Biochemist: The target is a thioredoxin domain-containing protein from Myxococcota, possibly just one domain of it: MIELVNAERARAQTDDRQLLVYVGASWCEPCQYFHDAVDGGSLDQVFPNLRLLEFDLDRDRDRLAAAGYSSQMIPLFVAPGPDGRAGPRRTEGGIKGPGAVDNLRPRLEALLAAARADQN

The starting design is a 65-residue minibinder: QPGRMMIRPEDALDAVLFGPGYEPEEVIAVLKEFGVDFEKKLEKAKPKQSPERLAELIRAYKKAQ

The predicted pose of the binder on its target:
């Protein structure tokens, strides 16, 4: 897992994007709303510099735990540390219903800002 | 902004396969971790890889069996 995180972080940097690890699941309603917003392009202007490496809570459970990306609350967003293991900055969980993305937006903005500040 | 926002592990694996900075053993370990069919992935990669790199990857794959 950490090799993929490090590889995608390097690619994200060449694209002028900041990498977060994303963990979701197909049964997760807030994750479905978030995916629809990503696919529809509505988040492109809000997060022009975001790259997400997507993992599945159920499929990837053991590799997530081994690298420090565990949570019982999804959608999960984690800033990777220098070695590709989970860093200290994360946001977990969401709300059901059509407000799901509006709930996530300010939390993602804060996470990205905190992660950028840590790198200085 | 170049590229797309969300990348799945299967799409990110192409960067590992095609990146010259990855040791053959690391490549095989990553493919095995994610349950990726090496032979299928190698067939898609053959036009983009040197014969020497292909031989290294195949050797590392056989060792991991």
């Amino acid at each position: 897992m950490i090799e993929l995180v490090n590889a995608e972080r390097a690619r994200a940097q060449t694209d002028d994007r900041q990498l977060l690890v994303y963990v979701g699941a197909s049964w997760c309603e807030p994750c479905q709303y978030f995916h629809d917003a990503v696919d529809g392009g509505s988040l492109d202007q809000v997060f022009p510099n975001l790259r997400l490496l997507e993992f599945d809570l159920d499929r990837d459970r053991d590799r997530l735990a081994a690298a420090g990306y565990s949570s019982q609350m999804i959608p999960l967003f984690v800033a990777p540390g220098p070695d590709g293991r989970a860093g200290p900055r994360r946001t977990e969980g969401g709300i059901k219903g059509p407000g799901a993305v509006d709930n996530l937006r300010p939390r993602l903005e804060a996470l990205l800002a905190a992660a950028r500040a840590d790198q200085n | 902004q170049p590229g797309r926002m969300m990348i799945r592990p299967e799409d990110a694996l192409d960067a590992v396969l095609f990146g010259p900075g990855y040791e053959p053993e690391e490549v095989i370990a990553v493919l095995k971790e994610f349950g990726v069919d090496f032979e299928k992935k190698l067939e898609k990669a053959k036009p983009k890889q040197s014969p020497e790199r292909l031989a290294e990857l195949i050797r590392a794959y056989k060792k991991a069996q």

Where do they meet?

Structural biologist: Binder residues 5 to 7 lie along the target strand carrying L52 and E54, pairing backbone to backbone. Binder M5 rests among target V38, L43, F47, L50 and L52, with M6 beside target Y22, F34 and H35. The binder's N-terminus meets target D15, R17 and R51, while its first two helices cover the region around target L4, F55 and R63. All structures and outcomes here come from a prediction model, and none from a binding measurement.

Biochemist: What does P to L at position 9 do?

Structural biologist: It gives a better predicted binder and becomes the baseline. Proline, in the binder's first helix, touches target F55. Leucine keeps that contact, reaches target R59 and forms a backbone hydrogen bond with target E54. Unlike proline, it has a backbone NH to donate, so it may extend the strand pairing.

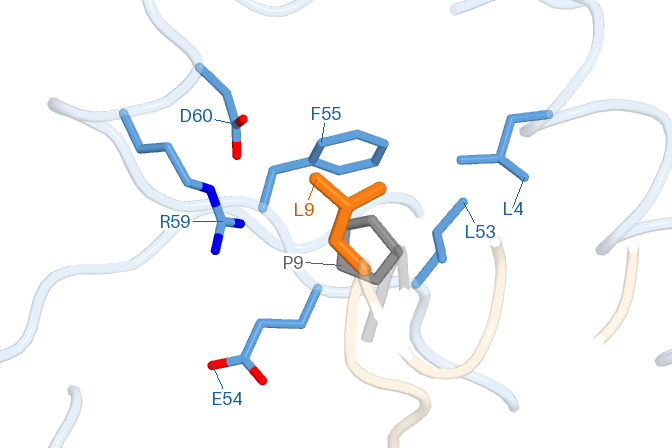
P to L at binder position 9 near target E54, F55 and R59, with the old side chain gray, the new one orange and target residues blue. Only one of the repeated predictions is pictured each time, with dashes for its possible hydrogen bonds; some don't hold up in repeat predictions, and the text doesn't count them.

Biochemist: What about G to D at position 3, with L back to P at 9?

Structural biologist: That variant is a poorer predicted binder than the baseline. In the N-terminal loop, aspartate trades glycine's backbone hydrogen bond to target R17 for salt bridges with R17 and R51, but sits near the like-charged target D15. Proline gives up the E54 bond and R59 contact. The reversal probably contributes, leaving aspartate's own effect unclear.

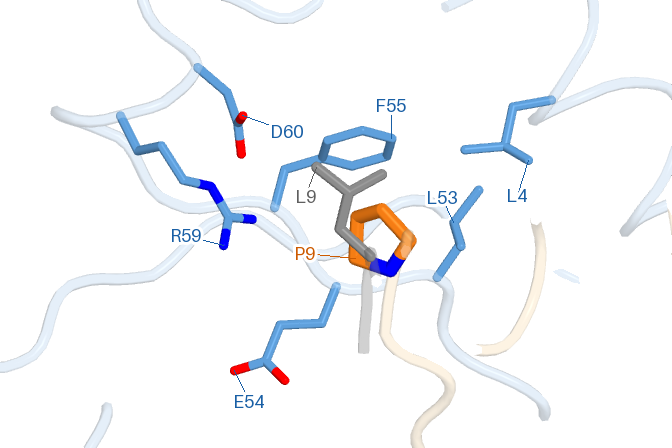
L to P at binder position 9, near target E54, F55 and R59.

Biochemist: And F to N at position 34, in the second helix?

Structural biologist: The predicted binder is poorer. The binder's phenylalanine lies against target M1, L4 and R63. Asparagine hydrogen bonds to R63 but loses the other two, suggesting that polar bonds cannot replace the ring's hydrophobic cover.

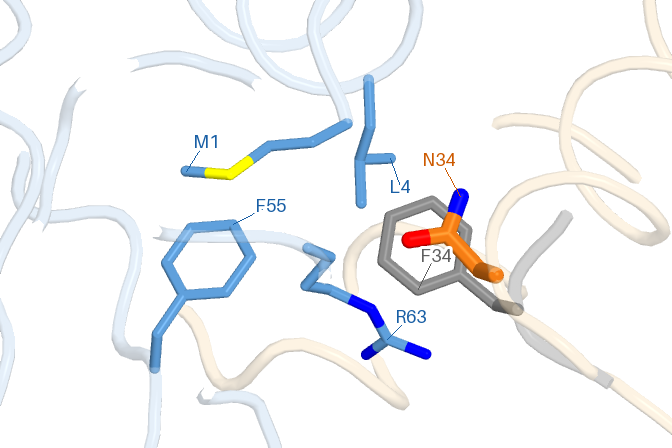
F to N at binder position 34, with target M1, L4, F55 and R63.

Biochemist: Suppose we take I to L at position 7 and E to L at 33.

Structural biologist: We get a much poorer predicted binder, with no reliable placement on the target. In the baseline, binder I7 pairs with the backbone of target L52 and E54 and touches E8 and R51, while binder E33 hydrogen bonds to the backbone of target M1. Leucine's side chain cannot make that bond, and it favors extended backbones less than isoleucine does. Either mutation could be responsible.

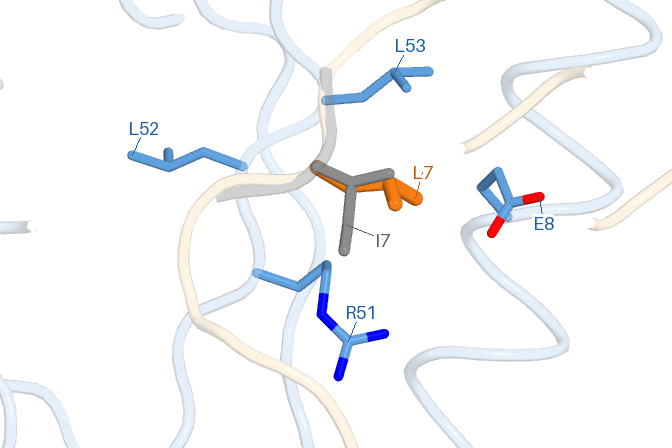
I to L at binder position 7, with target E8, R51, L52 and L53.

Biochemist: How does M to D at position 6 fare?

Structural biologist: It is a far poorer predicted binder, and its docking is too uncertain to read. Methionine nestles against target Y22, F34, H35, L52 and E54. Aspartate would probably bring a short, charged group into largely hydrophobic surroundings, close to another acid.

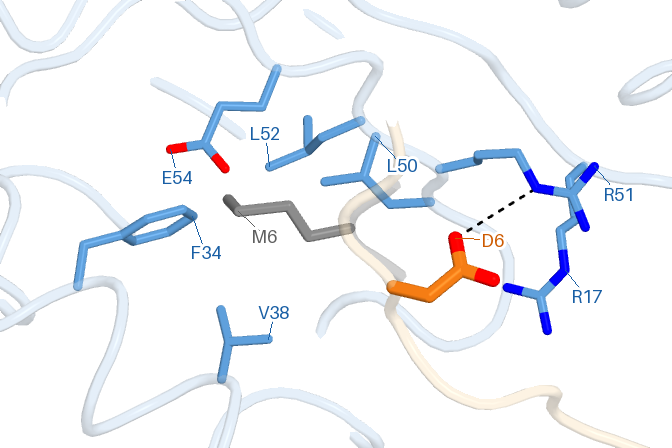
M to D at binder position 6, near target F34, V38, L52 and E54.

Biochemist: Next is P to V at position 2, plus I to T at 7.

Structural biologist: Again the predicted binder is much poorer, without a trustworthy arrangement. Binder P2 normally touches target D15. Threonine keeps isoleucine's branching but is smaller and more polar, which may weaken the strand contact, while valine may loosen the loop. I cannot separate the two.

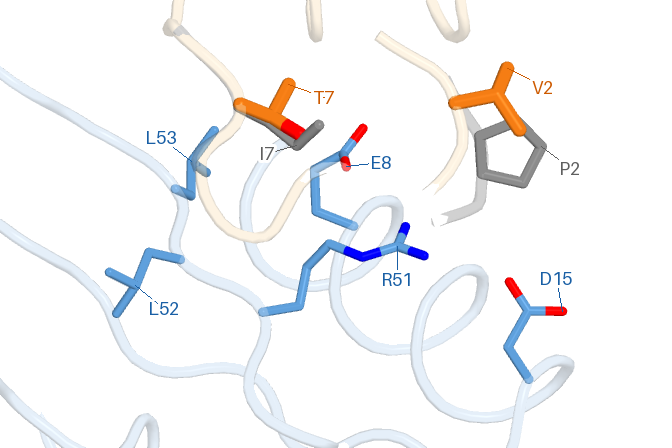
P to V at binder position 2 and I to T at 7, near target D15, R51, L52 and L53.

Biochemist: What happens with G to N at position 3 and Y to F at 22?

Structural biologist: This is a better predicted binder, and both mutations enter the baseline. Where glycine offers only its backbone, asparagine contacts target D15 and hydrogen bonds to R17 and R51. A neutral amide plausibly suits this mixture of charges. In a later binder loop, F22 stays against target A7 but loses tyrosine's hydrogen bond to R11. Binder I7 also shifts from target E8 to L53. Neither mutation can claim the gain alone.

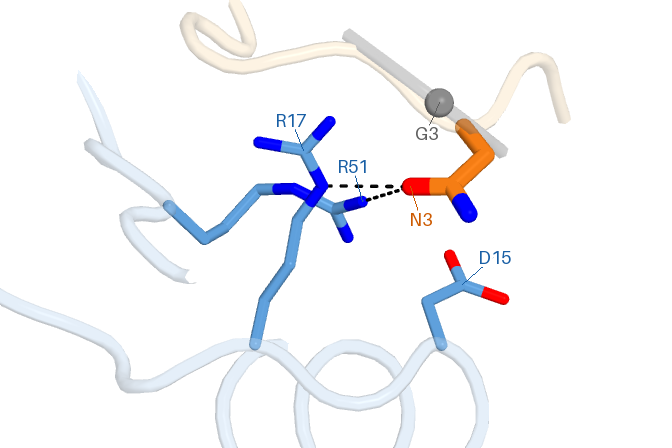
G to N at binder position 3, with target D15, R17 and R51.

Biochemist: Then R to K at position 4, with A to L at 12?

Structural biologist: The pair makes a poorer predicted binder. Lysine preserves the backbone hydrogen bond to target R51. In the first helix, alanine touches target L4 and E8, and leucine adds R11 and L53. However, binder E33 loses its backbone bond to target R63, and binder F34 leaves target M1. The extra bulk may displace the second helix, though lysine could also matter.

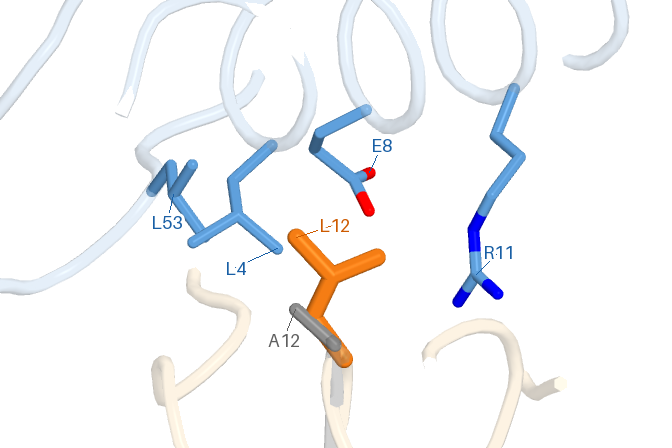
A to L at binder position 12, with target L4, E8, R11 and L53.

Biochemist: What about Q to L at position 1?

Structural biologist: It too is a poorer predicted binder. Both side chains rest against target R11, and binder I7 loses contact with target L53. A polar residue may suit this terminus, but the contacts explain little.

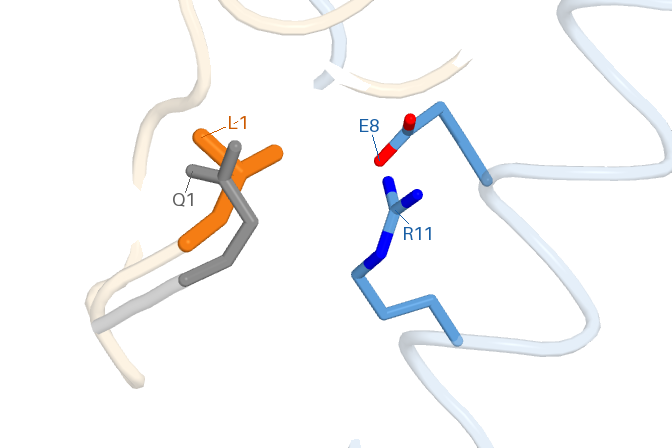
Q to L at binder position 1, near target E8 and R11.

Biochemist: And A to F at position 12, by itself?

Structural biologist: That yields a far poorer predicted binder. Phenylalanine touches the same target residues as alanine, L4 and E8. With much more volume and no new partners, it probably crowds the place where the helices meet.

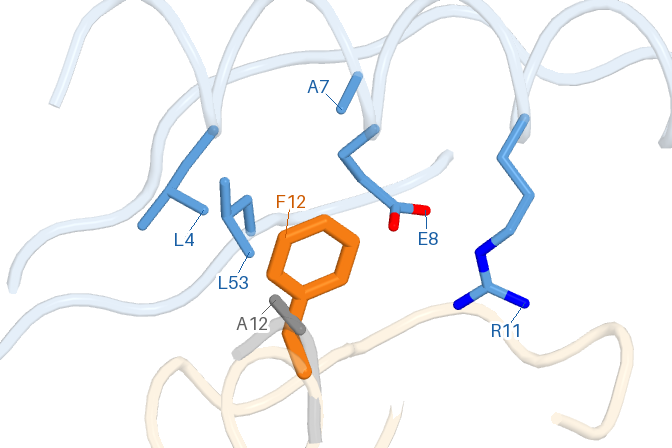
A to F at binder position 12, near target L4, E8 and L53.

Biochemist: What does E to Q at position 10 change?

Structural biologist: It is about as good a predicted binder as the baseline, which stays in place. Glutamate, in the first helix, forms a salt bridge with target R59, whereas glutamine has no lasting partner. That bridge seems to contribute little, as is common for exposed ion pairs.

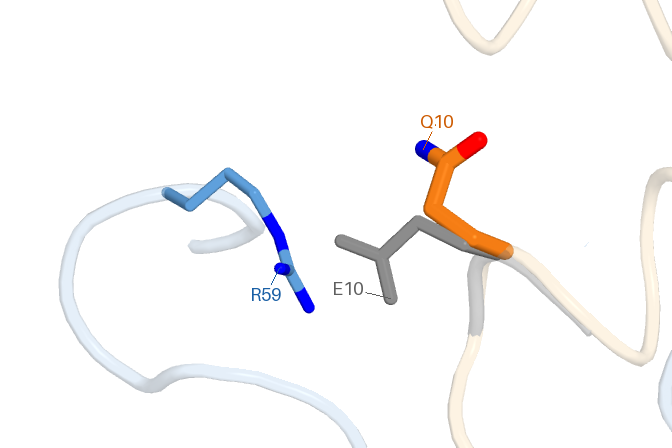
E to Q at binder position 10, beside target R59.

Biochemist: Now F to Y at position 18, together with K to F at 41.

Structural biologist: The result is a much better predicted binder, and both are carried forward. These positions, in the first and third helices, make no persistent contact with the target before or after. Elsewhere, binder V16 now meets target L4, and binder V30 meets E3 and L4. The mutations may adjust how the binder's helices settle together, but that is an inference, and their separate roles are unknown.

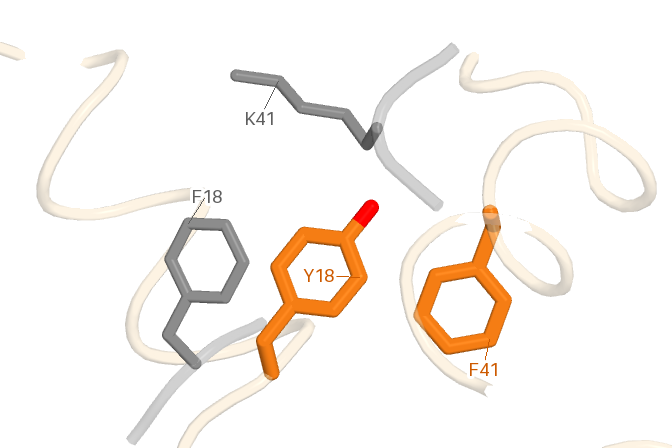
F to Y at binder position 18 and K to F at 41, with no target residue near enough to draw.

Biochemist: How about I to L at position 7 with E to M at 10?

Structural biologist: Against the new baseline, it is a far poorer predicted binder. Leucine retains the strand pairing and the contacts with target R51 and L53, and adds E8. Methionine drops the R59 salt bridge. Binder N3 also loses its hydrogen bond to target R51, and binder V30 leaves L4. Since glutamine sheds the same bridge harmlessly, I suspect leucine's shape, without excluding methionine.

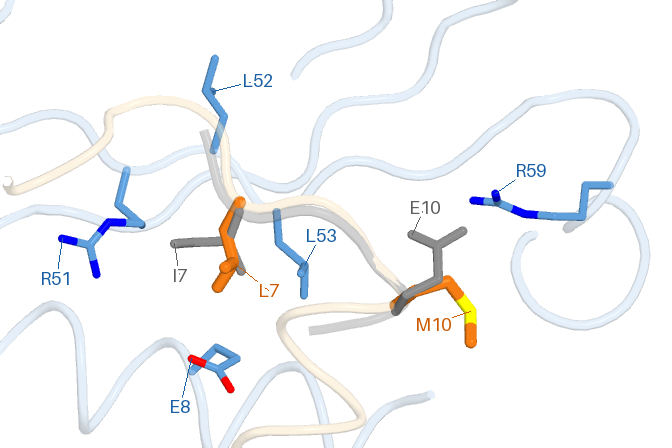
I to L at binder position 7 and E to M at 10, near target E8, R51, L53 and R59.

Biochemist: And E to Y at position 33, with F to L at 34?

Structural biologist: A much poorer predicted binder results. Tyrosine engages target R63 but lacks glutamate's hydrogen bond to the M1 backbone. Leucine keeps none of phenylalanine's contacts with target M1, L4 and R63, and binder V30 leaves E3 and L4. Together they appear to loosen the second helix's hold.

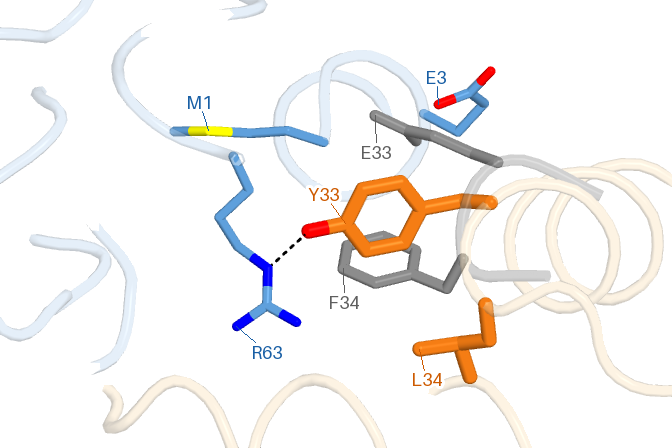
E to Y at binder position 33 and F to L at 34 near target M1, E3 and R63, with the old binder overlaid on the new pose.

Biochemist: What follows from M to S at position 6 and L to F at 13?

Structural biologist: This variant is also a far poorer predicted binder. Serine hydrogen bonds to target E54 but abandons methionine's contacts with target Y22, V38 and L52. Position 13, in the first helix, only grazes target L4 with either residue. Lost hydrophobic contact at 6 is the likelier cause, consistent with the aspartate variant.

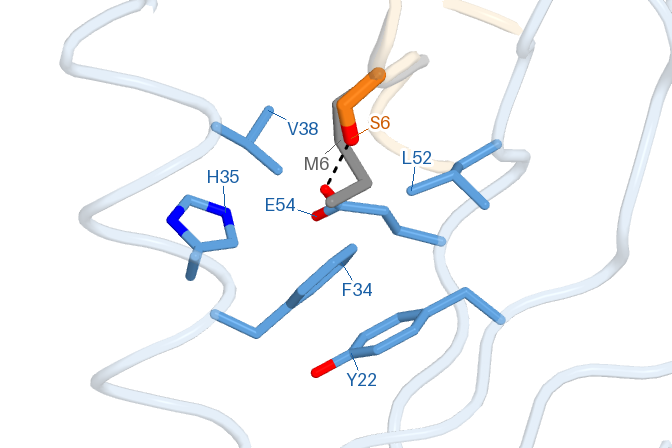
M to S at binder position 6, near target Y22, V38, L52 and E54.

Biochemist: What about A to I at position 12?

Structural biologist: Isoleucine makes a much poorer predicted binder. It keeps target E8 and gains L53 but loses L4, while binder F34 slips off target M1. A bulky, branched side chain again seems to fit badly here.

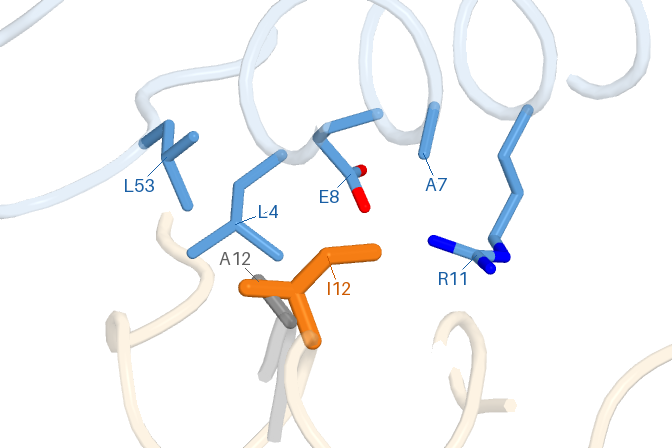
A to I at binder position 12, near target L4, E8 and L53.

Biochemist: And A to G at 12, with V to L at 16?

Structural biologist: The predicted binder is far poorer. Glycine scarcely reaches alanine's partners, target L4 and E8, and may destabilize the helix. One turn along, leucine adds target E3 to valine's L4 contact, but binder V30 loses L4 and binder F34 loses M1. Either too little bulk at 12 or too much at 16 could explain it.

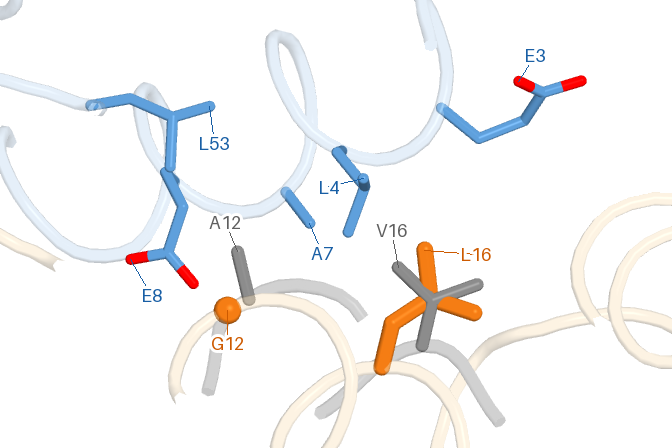
A to G at binder position 12 and V to L at 16, near target E3, L4 and E8.

Biochemist: What of Q to L at position 1, with E to I at 33?

Structural biologist: It is a much poorer predicted binder. Leucine sits closer to target R11 than glutamine does and gains a backbone hydrogen bond there. Isoleucine only brushes target M1, E3 and R63, losing glutamate's bonds to M1 and R63. Those bonds may outweigh glutamate's repulsion from target E3, although leucine at 1 was already unfavorable alone.

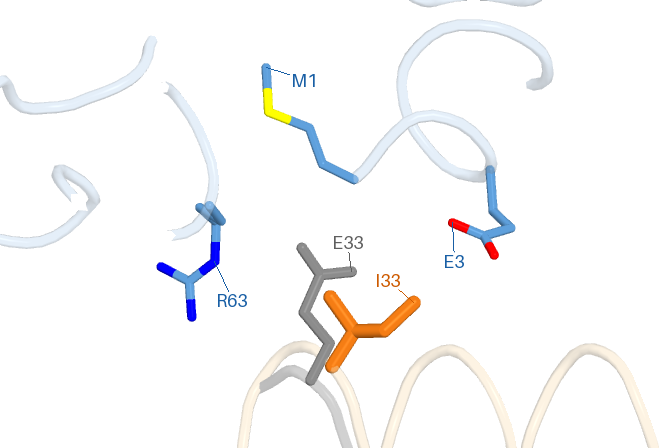
E to I at binder position 33, with target M1, E3 and R63.

Biochemist: Which design comes out best overall?

Structural biologist: The one combining L9, N3, F22, Y18 and F41. It is a far better predicted binder than the start, with a confidently modelled interface: QPNRMMIRLEDALDAVLYGPGFEPEEVIAVLKEFGVDFEKFLEKAKPKQSPERLAELIRAYKKAQ

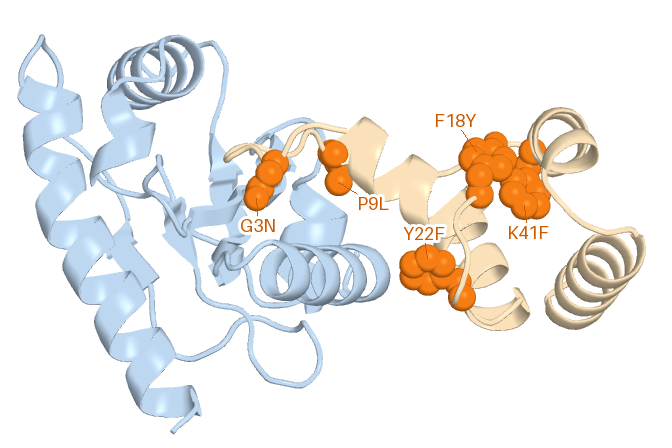
The whole final complex, with the target pale blue, the binder pale orange and side chains that differ from the start as orange spheres.

Biochemist: So what does this target want from a binder?

Structural biologist: The predictions favor an extended segment paired with target L52 and E54, carrying hydrophobic methionines at binder positions 5 and 6 and isoleucine at 7. They favor leucine over proline at 9, and accommodate a neutral amide at 3 between target D15, R17 and R51. Around target M1, L4 and R63, they favor small alanine at binder position 12, valines at 16 and 30, glutamate at 33 and an aromatic ring at 34. Binder Y18 and F41 help as a pair, apparently indirectly, while the salt bridge from 10 looks dispensable.

They argue against short polar residues at binder position 6, bulk at 12, asparagine at 34 and leucine at 1. Replacing I7 or E33 also looks risky, though that evidence comes only from paired mutations.